User: I have a nanobody designed against TsaE, a tRNA threonylcarbamoyladenosine biosynthesis protein from Alphaproteobacteria. How does it sit on the target?

Target: MSKTVTVSDQTGTEALAARLAAIAKPGDVILMHGTLGMGKSAFCRAFIRAVADNPHEEVPSPTFTLVQIYELDRLPVWHFDLYRLSDPEEIHELDIEDAFADAVSLIEWPDRLEYLTPENRLDIHIEPGSTPDGRVFILEPSGDDWVTRIDQLAGEGV

Starting nanobody: QVKLEESGGGLVQAGGSLRLSCAASGRTISTFTMGWFRQTPGKERELVAAISSSGGITHYADSVKGRFTISRDNAKSTVYLQMNSLKPEDTAVYYCAAHDEDEDKEYWGPGTQVTVSS

This is the structural model for those sequences.
Amino acid sequence: MSKTVTVSDQTGTEALAARLAAIAKPGDVILMHGTLGMGKSAFCRAFIRAVADNPHEEVPSPTFTLVQIYELDRLPVWHFDLYRLSDPEEIHELDIEDAFADAVSLIEWPDRLEYLTPENRLDIHIEPGSTPDGRVFILEPSGDDWVTRIDQLAGEGV
Amino acid sequence: QVKLEESGGGLVQAGGSLRLSCAASGRTISTFTMGWFRQTPGKERELVAAISSSGGITHYADSVKGRFTISRDNAKSTVYLQMNSLKPEDTAVYYCAAHDEDEDKEYWGPGTQVTVSS
């Protein structure tokens, strides 16, 4: 079941990212959907900072490198931006199967994955909210474990 | 709009050094991720090095690690690539690139030729 979370500003986005970071486990794949400027990178930055327990963690965009790996003590995170992926075989050069096995994968522009899209995943869709800085996050779990975790997340007083 | 302009390319002997500069004009680049790419005829552009907006995080292609250093001076809106221990296989056109995360736009310079003679 999809769950909708509405936030009024960036603080709300950061809080949502932190709550998802708290329930994340190795092997999780989180796909970030949204048009340009919707806050995909800001969500990913807040997520990584929450896992690092460091609000000053530098999180550069992986737009040129396609992937940035964070070897964080609590939970490794691999941050992908697939916008520039020009050859589908490049996916294998990113070691994405290693990320899927051992880390949390945050993936921007995930349509580039096509047939490599994992069946067990969380799709997050970001849309404009009712205020200029507001956003609507649609959390779409796939797989029983994700469905359970997202149901529990919504039940804890979001 | 941002305009990028590379300089510092040329002919150099193997083992030598060059320093490329990329000057940006139009808007400040202090919030942009910057990079250097290179291209040889018949091949796609490849990333050489990238640097975060603060300069705190850098990335290098395996083929240039230990030999090339990317840096930036945000006050001068300039990005540099120091290339040491050059090899003939480093011969390429080098392009400066900028990514504006706020507008999700890319900007590219026209490129500068680097030729390393054996």

Advisor: Numbered sequentially along each chain, binder T33, F37, L47, A97 and H99 surround target F64. CDR2 lies against target E58 and P60, while CDR3 also reaches target L36, S61, T63 and R84. All structures and binding changes here are computed predictions, not observations.

User: What does S52W with I57P do?

Advisor: In CDR2, both original residues rest against target E58 and P60, and S52 hydrogen-bonds to E58. Predicted binding is essentially unchanged, so the starting design remains the reference, the best so far, on which each variant is built.

Binder W52 touches target P60, S61, T65 and Q68 and bonds to the S61 backbone, while binder P57 keeps the P60 contact. These gains may offset the hydrogen bonds lost from binder S52, S54 and E101.

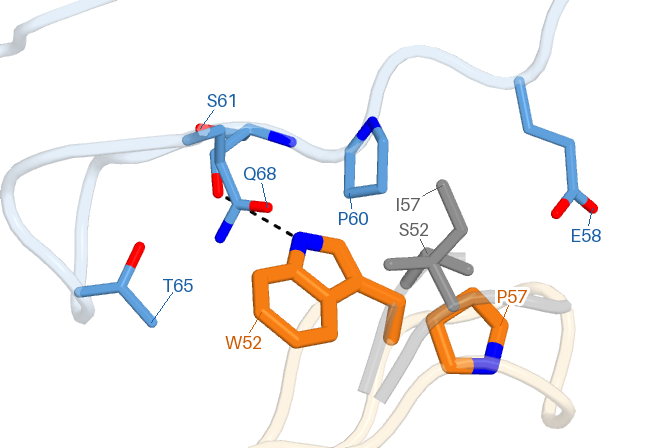
S52W and I57P, with old side chains gray, new ones orange, and target E58, P60, S61, T65 and Q68 blue. Here and below, any dashes link polar atoms that lie close in one sampled model; the text follows the consensus of the predictions, so the two can differ.

User: And S52L with I57F?

Advisor: This replaces the same contacts with target E58 and P60, and predicted affinity falls. No reliable pose emerges. Leucine cannot supply serine's hydrogen bond, but either mutation could be responsible.

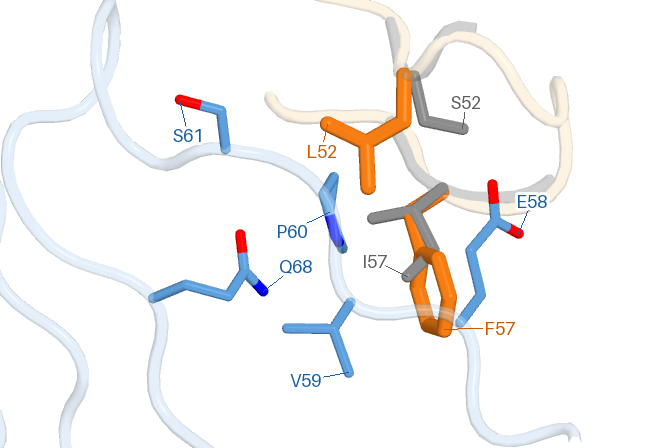
S52L and I57F laid onto the earlier pose, near target E58, P60 and Q68.

User: What about I57P alone?

Advisor: Proline replaces the isoleucine lying against target E58 and P60. The modelled interaction gets weaker, with no dependable pose. Proline may reduce packing or strain the backbone, which suggests W52 compensates for it in the earlier pair.

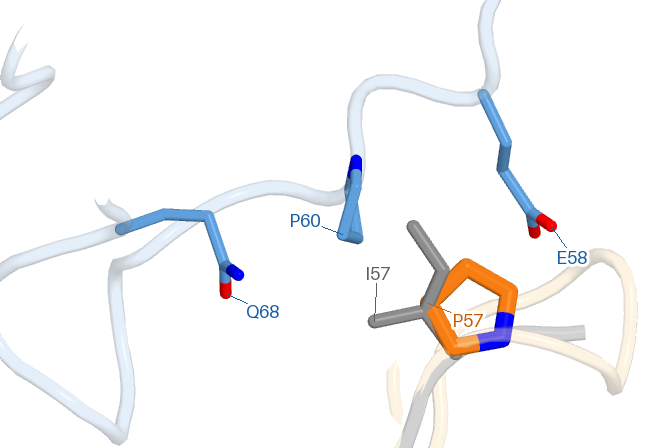
I57P laid onto the earlier pose, beside target E58, P60 and Q68.

User: How does A98Y fare?

Advisor: A98, in CDR3, only grazes target F64. Tyrosine here is predicted to diminish binding. Its placement is uncertain, though the ring may be too bulky for this spot.

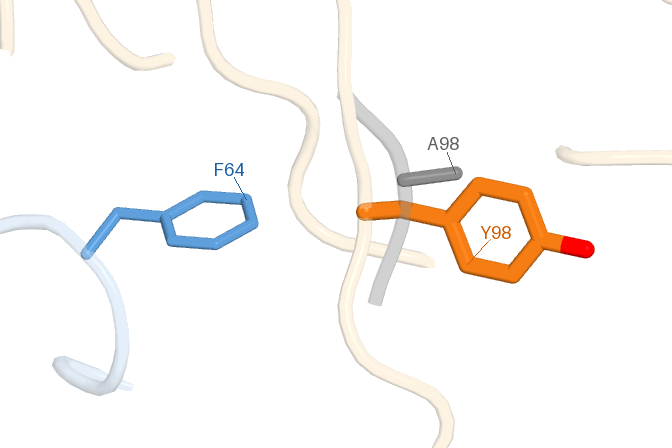
A98Y beside target F64.

User: What happens with E106Y?

Advisor: E106, also in CDR3, forms a salt bridge with target R84. Predicted affinity is lower with tyrosine. The complex is not confidently modelled; perhaps the neutral ring gives up a charge pair without an adequate replacement.

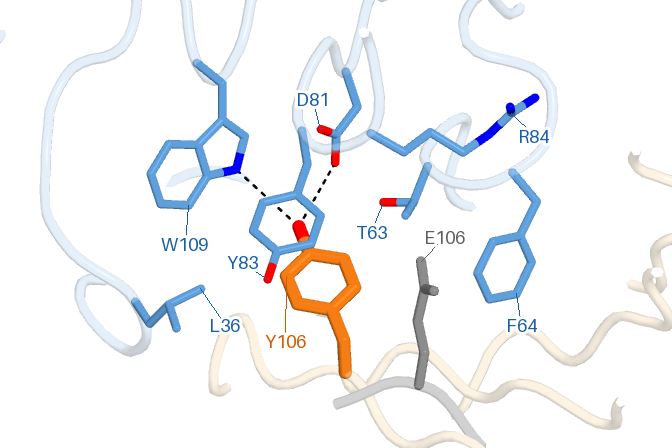
E106Y near target T63, D81, Y83 and R84.

User: And S52A?

Advisor: This removes the hydroxyl that bonds to target E58, and predicted binding is reduced. There is no trustworthy pose, but that bond probably matters when nothing makes up for it.

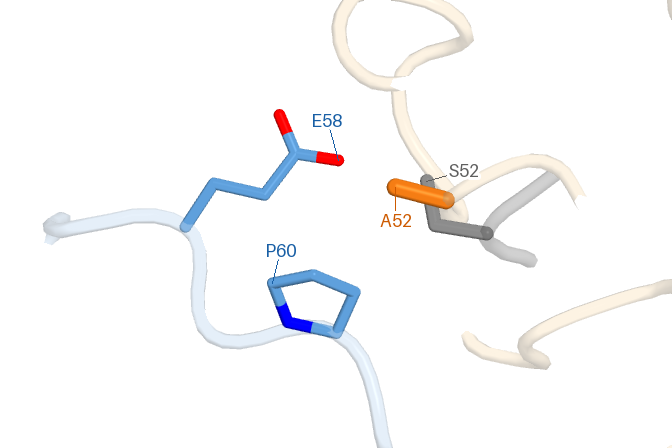
S52A beside target E58 and P60.

User: What does E106R do?

Advisor: It reverses the charge of the glutamate paired with target R84. Predicted affinity rises sharply, and this variant becomes the reference.

Binder R106 forms a salt bridge with target D81, hydrogen-bonds to T63 and lies against Y83. Arginine's reach and positive, hydrogen-donating tip seem to suit this patch. Elsewhere, binder T33 gains packing and a backbone hydrogen bond at target S61, and binder F37 meets target R84.

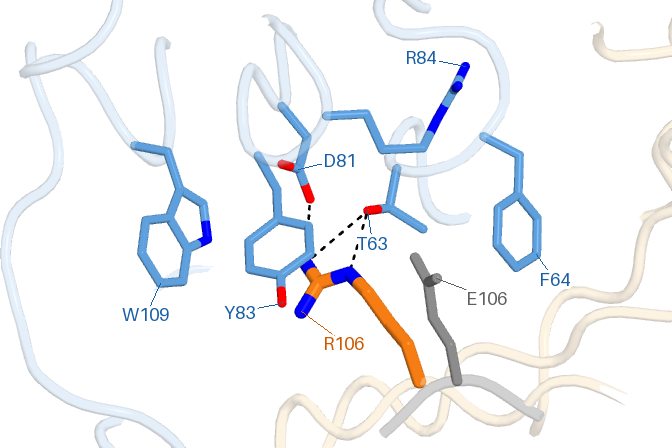
E106R among target T63, D81, Y83 and R84.

User: How about M34F?

Advisor: M34, in CDR1, has only marginal contact with target F64. The modelled interaction is weaker than the new reference's. Phenylalanine makes just as little contact, so the interface does not explain the loss.

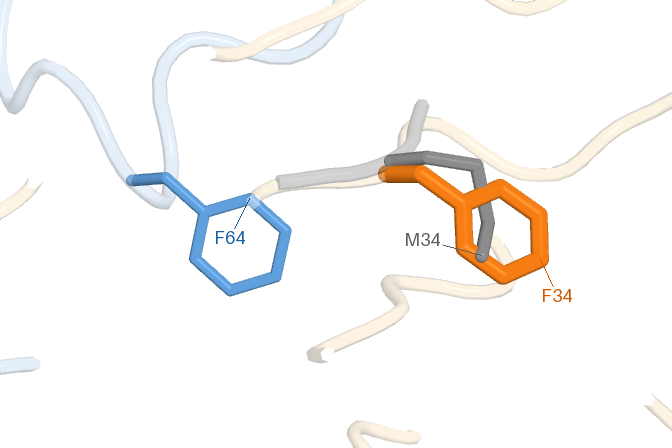
M34F near target F64.

User: What comes of D104E?

Advisor: D104, in CDR3, touches target L36 and forms a salt bridge with K40. Predicted affinity is much lower, and the pose is unresolved. Since the charge is the same, the extra length may be a poor fit.

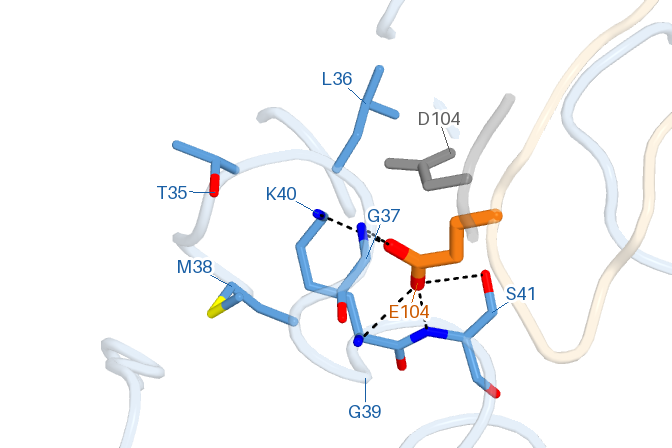
D104E near target L36, G37 and K40.

User: And A50Q?

Advisor: A50, in CDR2, just brushes target T65. Predicted binding is greatly reduced. Glutamine may crowd the neighbouring interface, though no reliable structure confirms this.

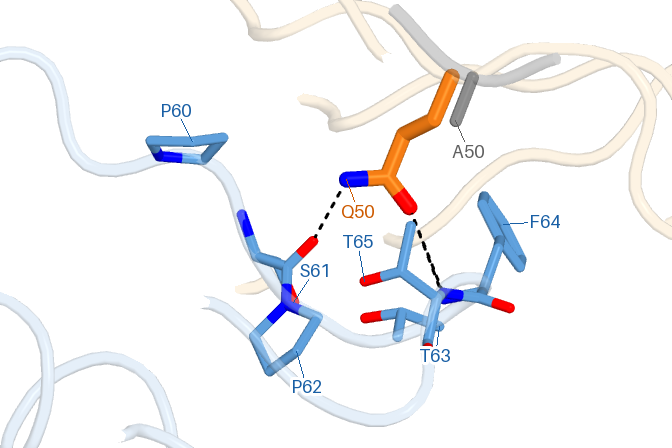
A50Q beside the target loop from P60 to T65.

User: What about R106D?

Advisor: Aspartate replaces the arginine engaging target T63, D81 and Y83. Predicted affinity falls steeply. Binder D106 pairs with target R84, as the original glutamate does, and the added contacts of binder T33 and F37 disappear. That salt bridge appears to be worth less than arginine's network.

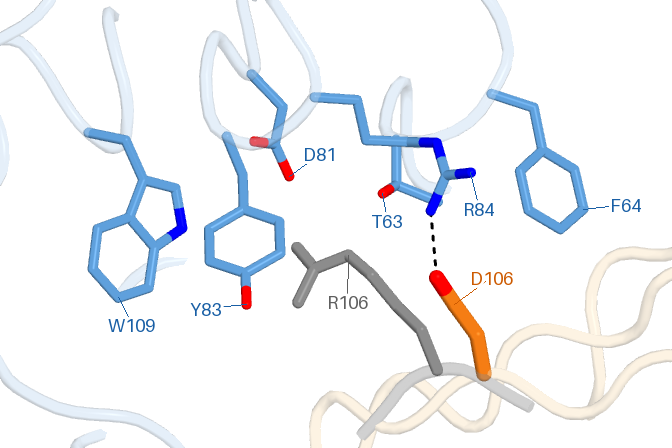
R106D among target T63, D81, Y83 and R84.

User: How does E101D fare?

Advisor: E101, in CDR3, touches target S41 and S61, bonds to the S61 backbone and forms a salt bridge with target R45. The modelled interaction gets much weaker. No clear pose results, but aspartate may be too short to reach those partners.

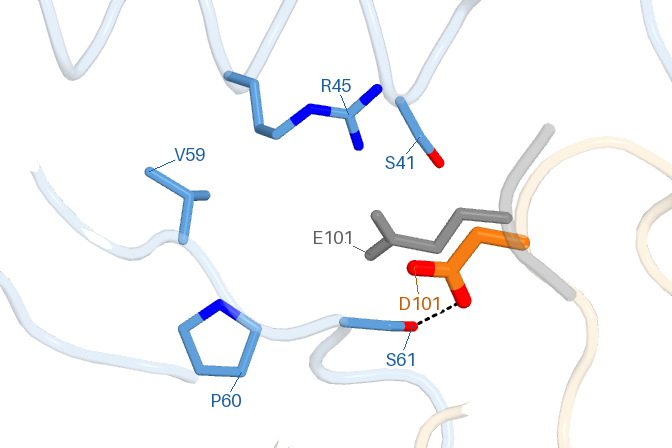
E101D near target S41, R45 and S61.

User: What if E101Y and R106A come together?

Advisor: These replace the glutamate contacting target S41, R45 and S61 and the arginine contacting target T63, D81 and Y83. Predicted binding is improved, making this the reference.

Binder Y101 packs against target S41, S61, P62, H79 and E108, hydrogen-bonding to the last two, while binder A106 makes no lasting contact. Binder D102 gains a hydrogen bond to target S41, although binder T33 loses its S61 packing and D104 its salt bridge. The tyrosine's ring and hydroxyl plausibly drive the gain, but this pair alone cannot establish that.

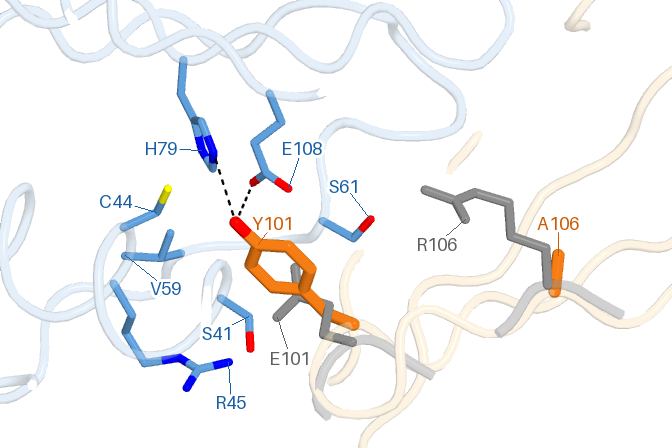
E101Y and R106A, with target S41, S61, H79 and E108.

User: And H99G with Y101S?

Advisor: In CDR3, H99 hydrogen-bonds to target S61 and touches S61, T63 and F64, while Y101 reaches target H79 and E108. The pair is predicted to diminish binding severely. The pose is uncertain; removing both rings probably costs packing, and glycine may loosen the loop, but their effects cannot be separated.

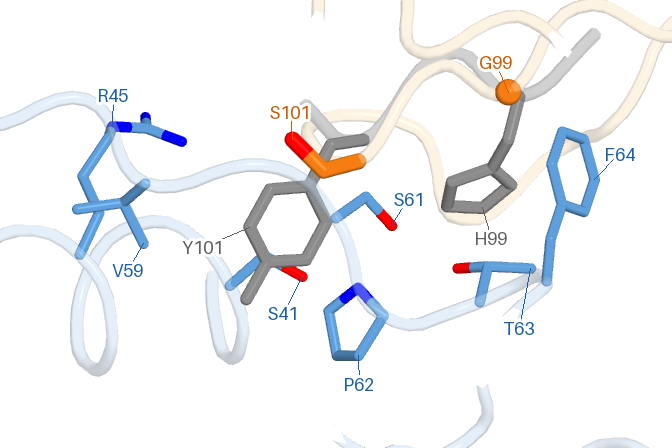
H99G and Y101S near target S41, S61, T63 and F64.

User: What does I57L with D104T do?

Advisor: Binder I57 rests on target E58 and P60, and binder D104 on target L36. Predicted affinity is far lower. Both replacements keep those contacts, and binder A106 now touches target F64, so the contacts neither explain the drop nor single out a mutation.

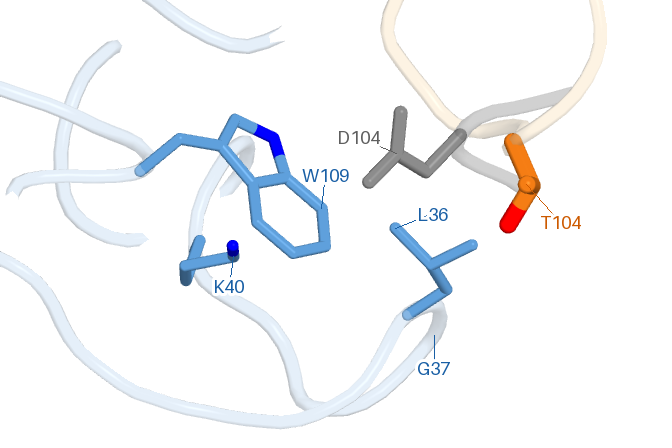
D104T near target L36, G37, K40 and W109.

User: How about A106R?

Advisor: Binder A106 has no stable partner on the target. Arginine is predicted to boost binding greatly, and this variant becomes the reference. R106 again engages target T63, D81 and Y83, and binder D104 regains its salt bridge with target K40. Binder Y101 loses packing on target P62 and H79 but keeps its hydrogen bonds, so the two networks appear compatible.

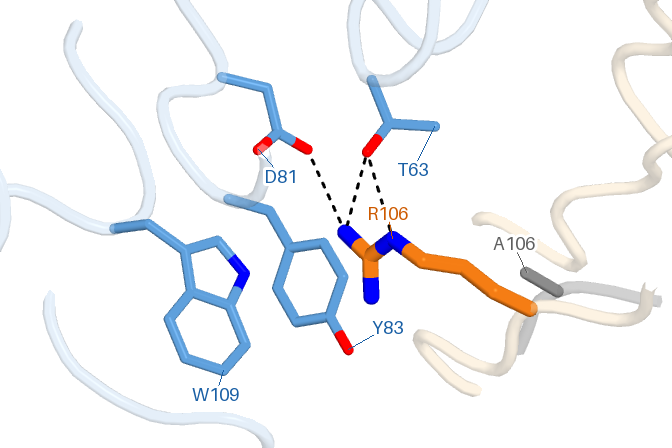
A106R among target T63, D81, Y83 and W109.

User: Which design is best overall, and what does this target want from a binder?

Advisor: The best carries E101Y and E106R, with far higher predicted affinity than the start.

Final nanobody: QVKLEESGGGLVQAGGSLRLSCAASGRTISTFTMGWFRQTPGKERELVAAISSSGGITHYADSVKGRFTISRDNAKSTVYLQMNSLKPEDTAVYYCAAHDYDEDKRYWGPGTQVTVSS

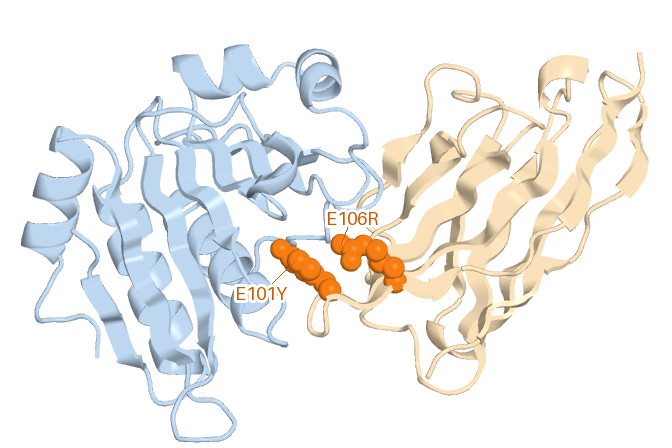
The final complex, with the target pale blue, the binder pale orange, and the E101Y and E106R side chains as orange spheres.

The predictions favor a long, positive side chain at binder position 106, where arginine meets target D81, T63 and Y83. At 101 they favor tyrosine, whose ring packs on target S41 and S61 and whose hydroxyl bonds to H79 and E108.

They also favor keeping the largely hydrophobic cradle of binder T33, F37, L47, A97 and H99 around target F64, a hydrogen-bonding serine at 52 facing target E58, isoleucine at 57 against target P60, and a short aspartate at 104 beside target K40.

They disfavor enlarging binder A50, A98 or M34, an acid or tyrosine at 106, aspartate at 101, and proline alone at 57. Even mutations that preserve charge can be costly here, so side-chain length deserves as much attention as charge.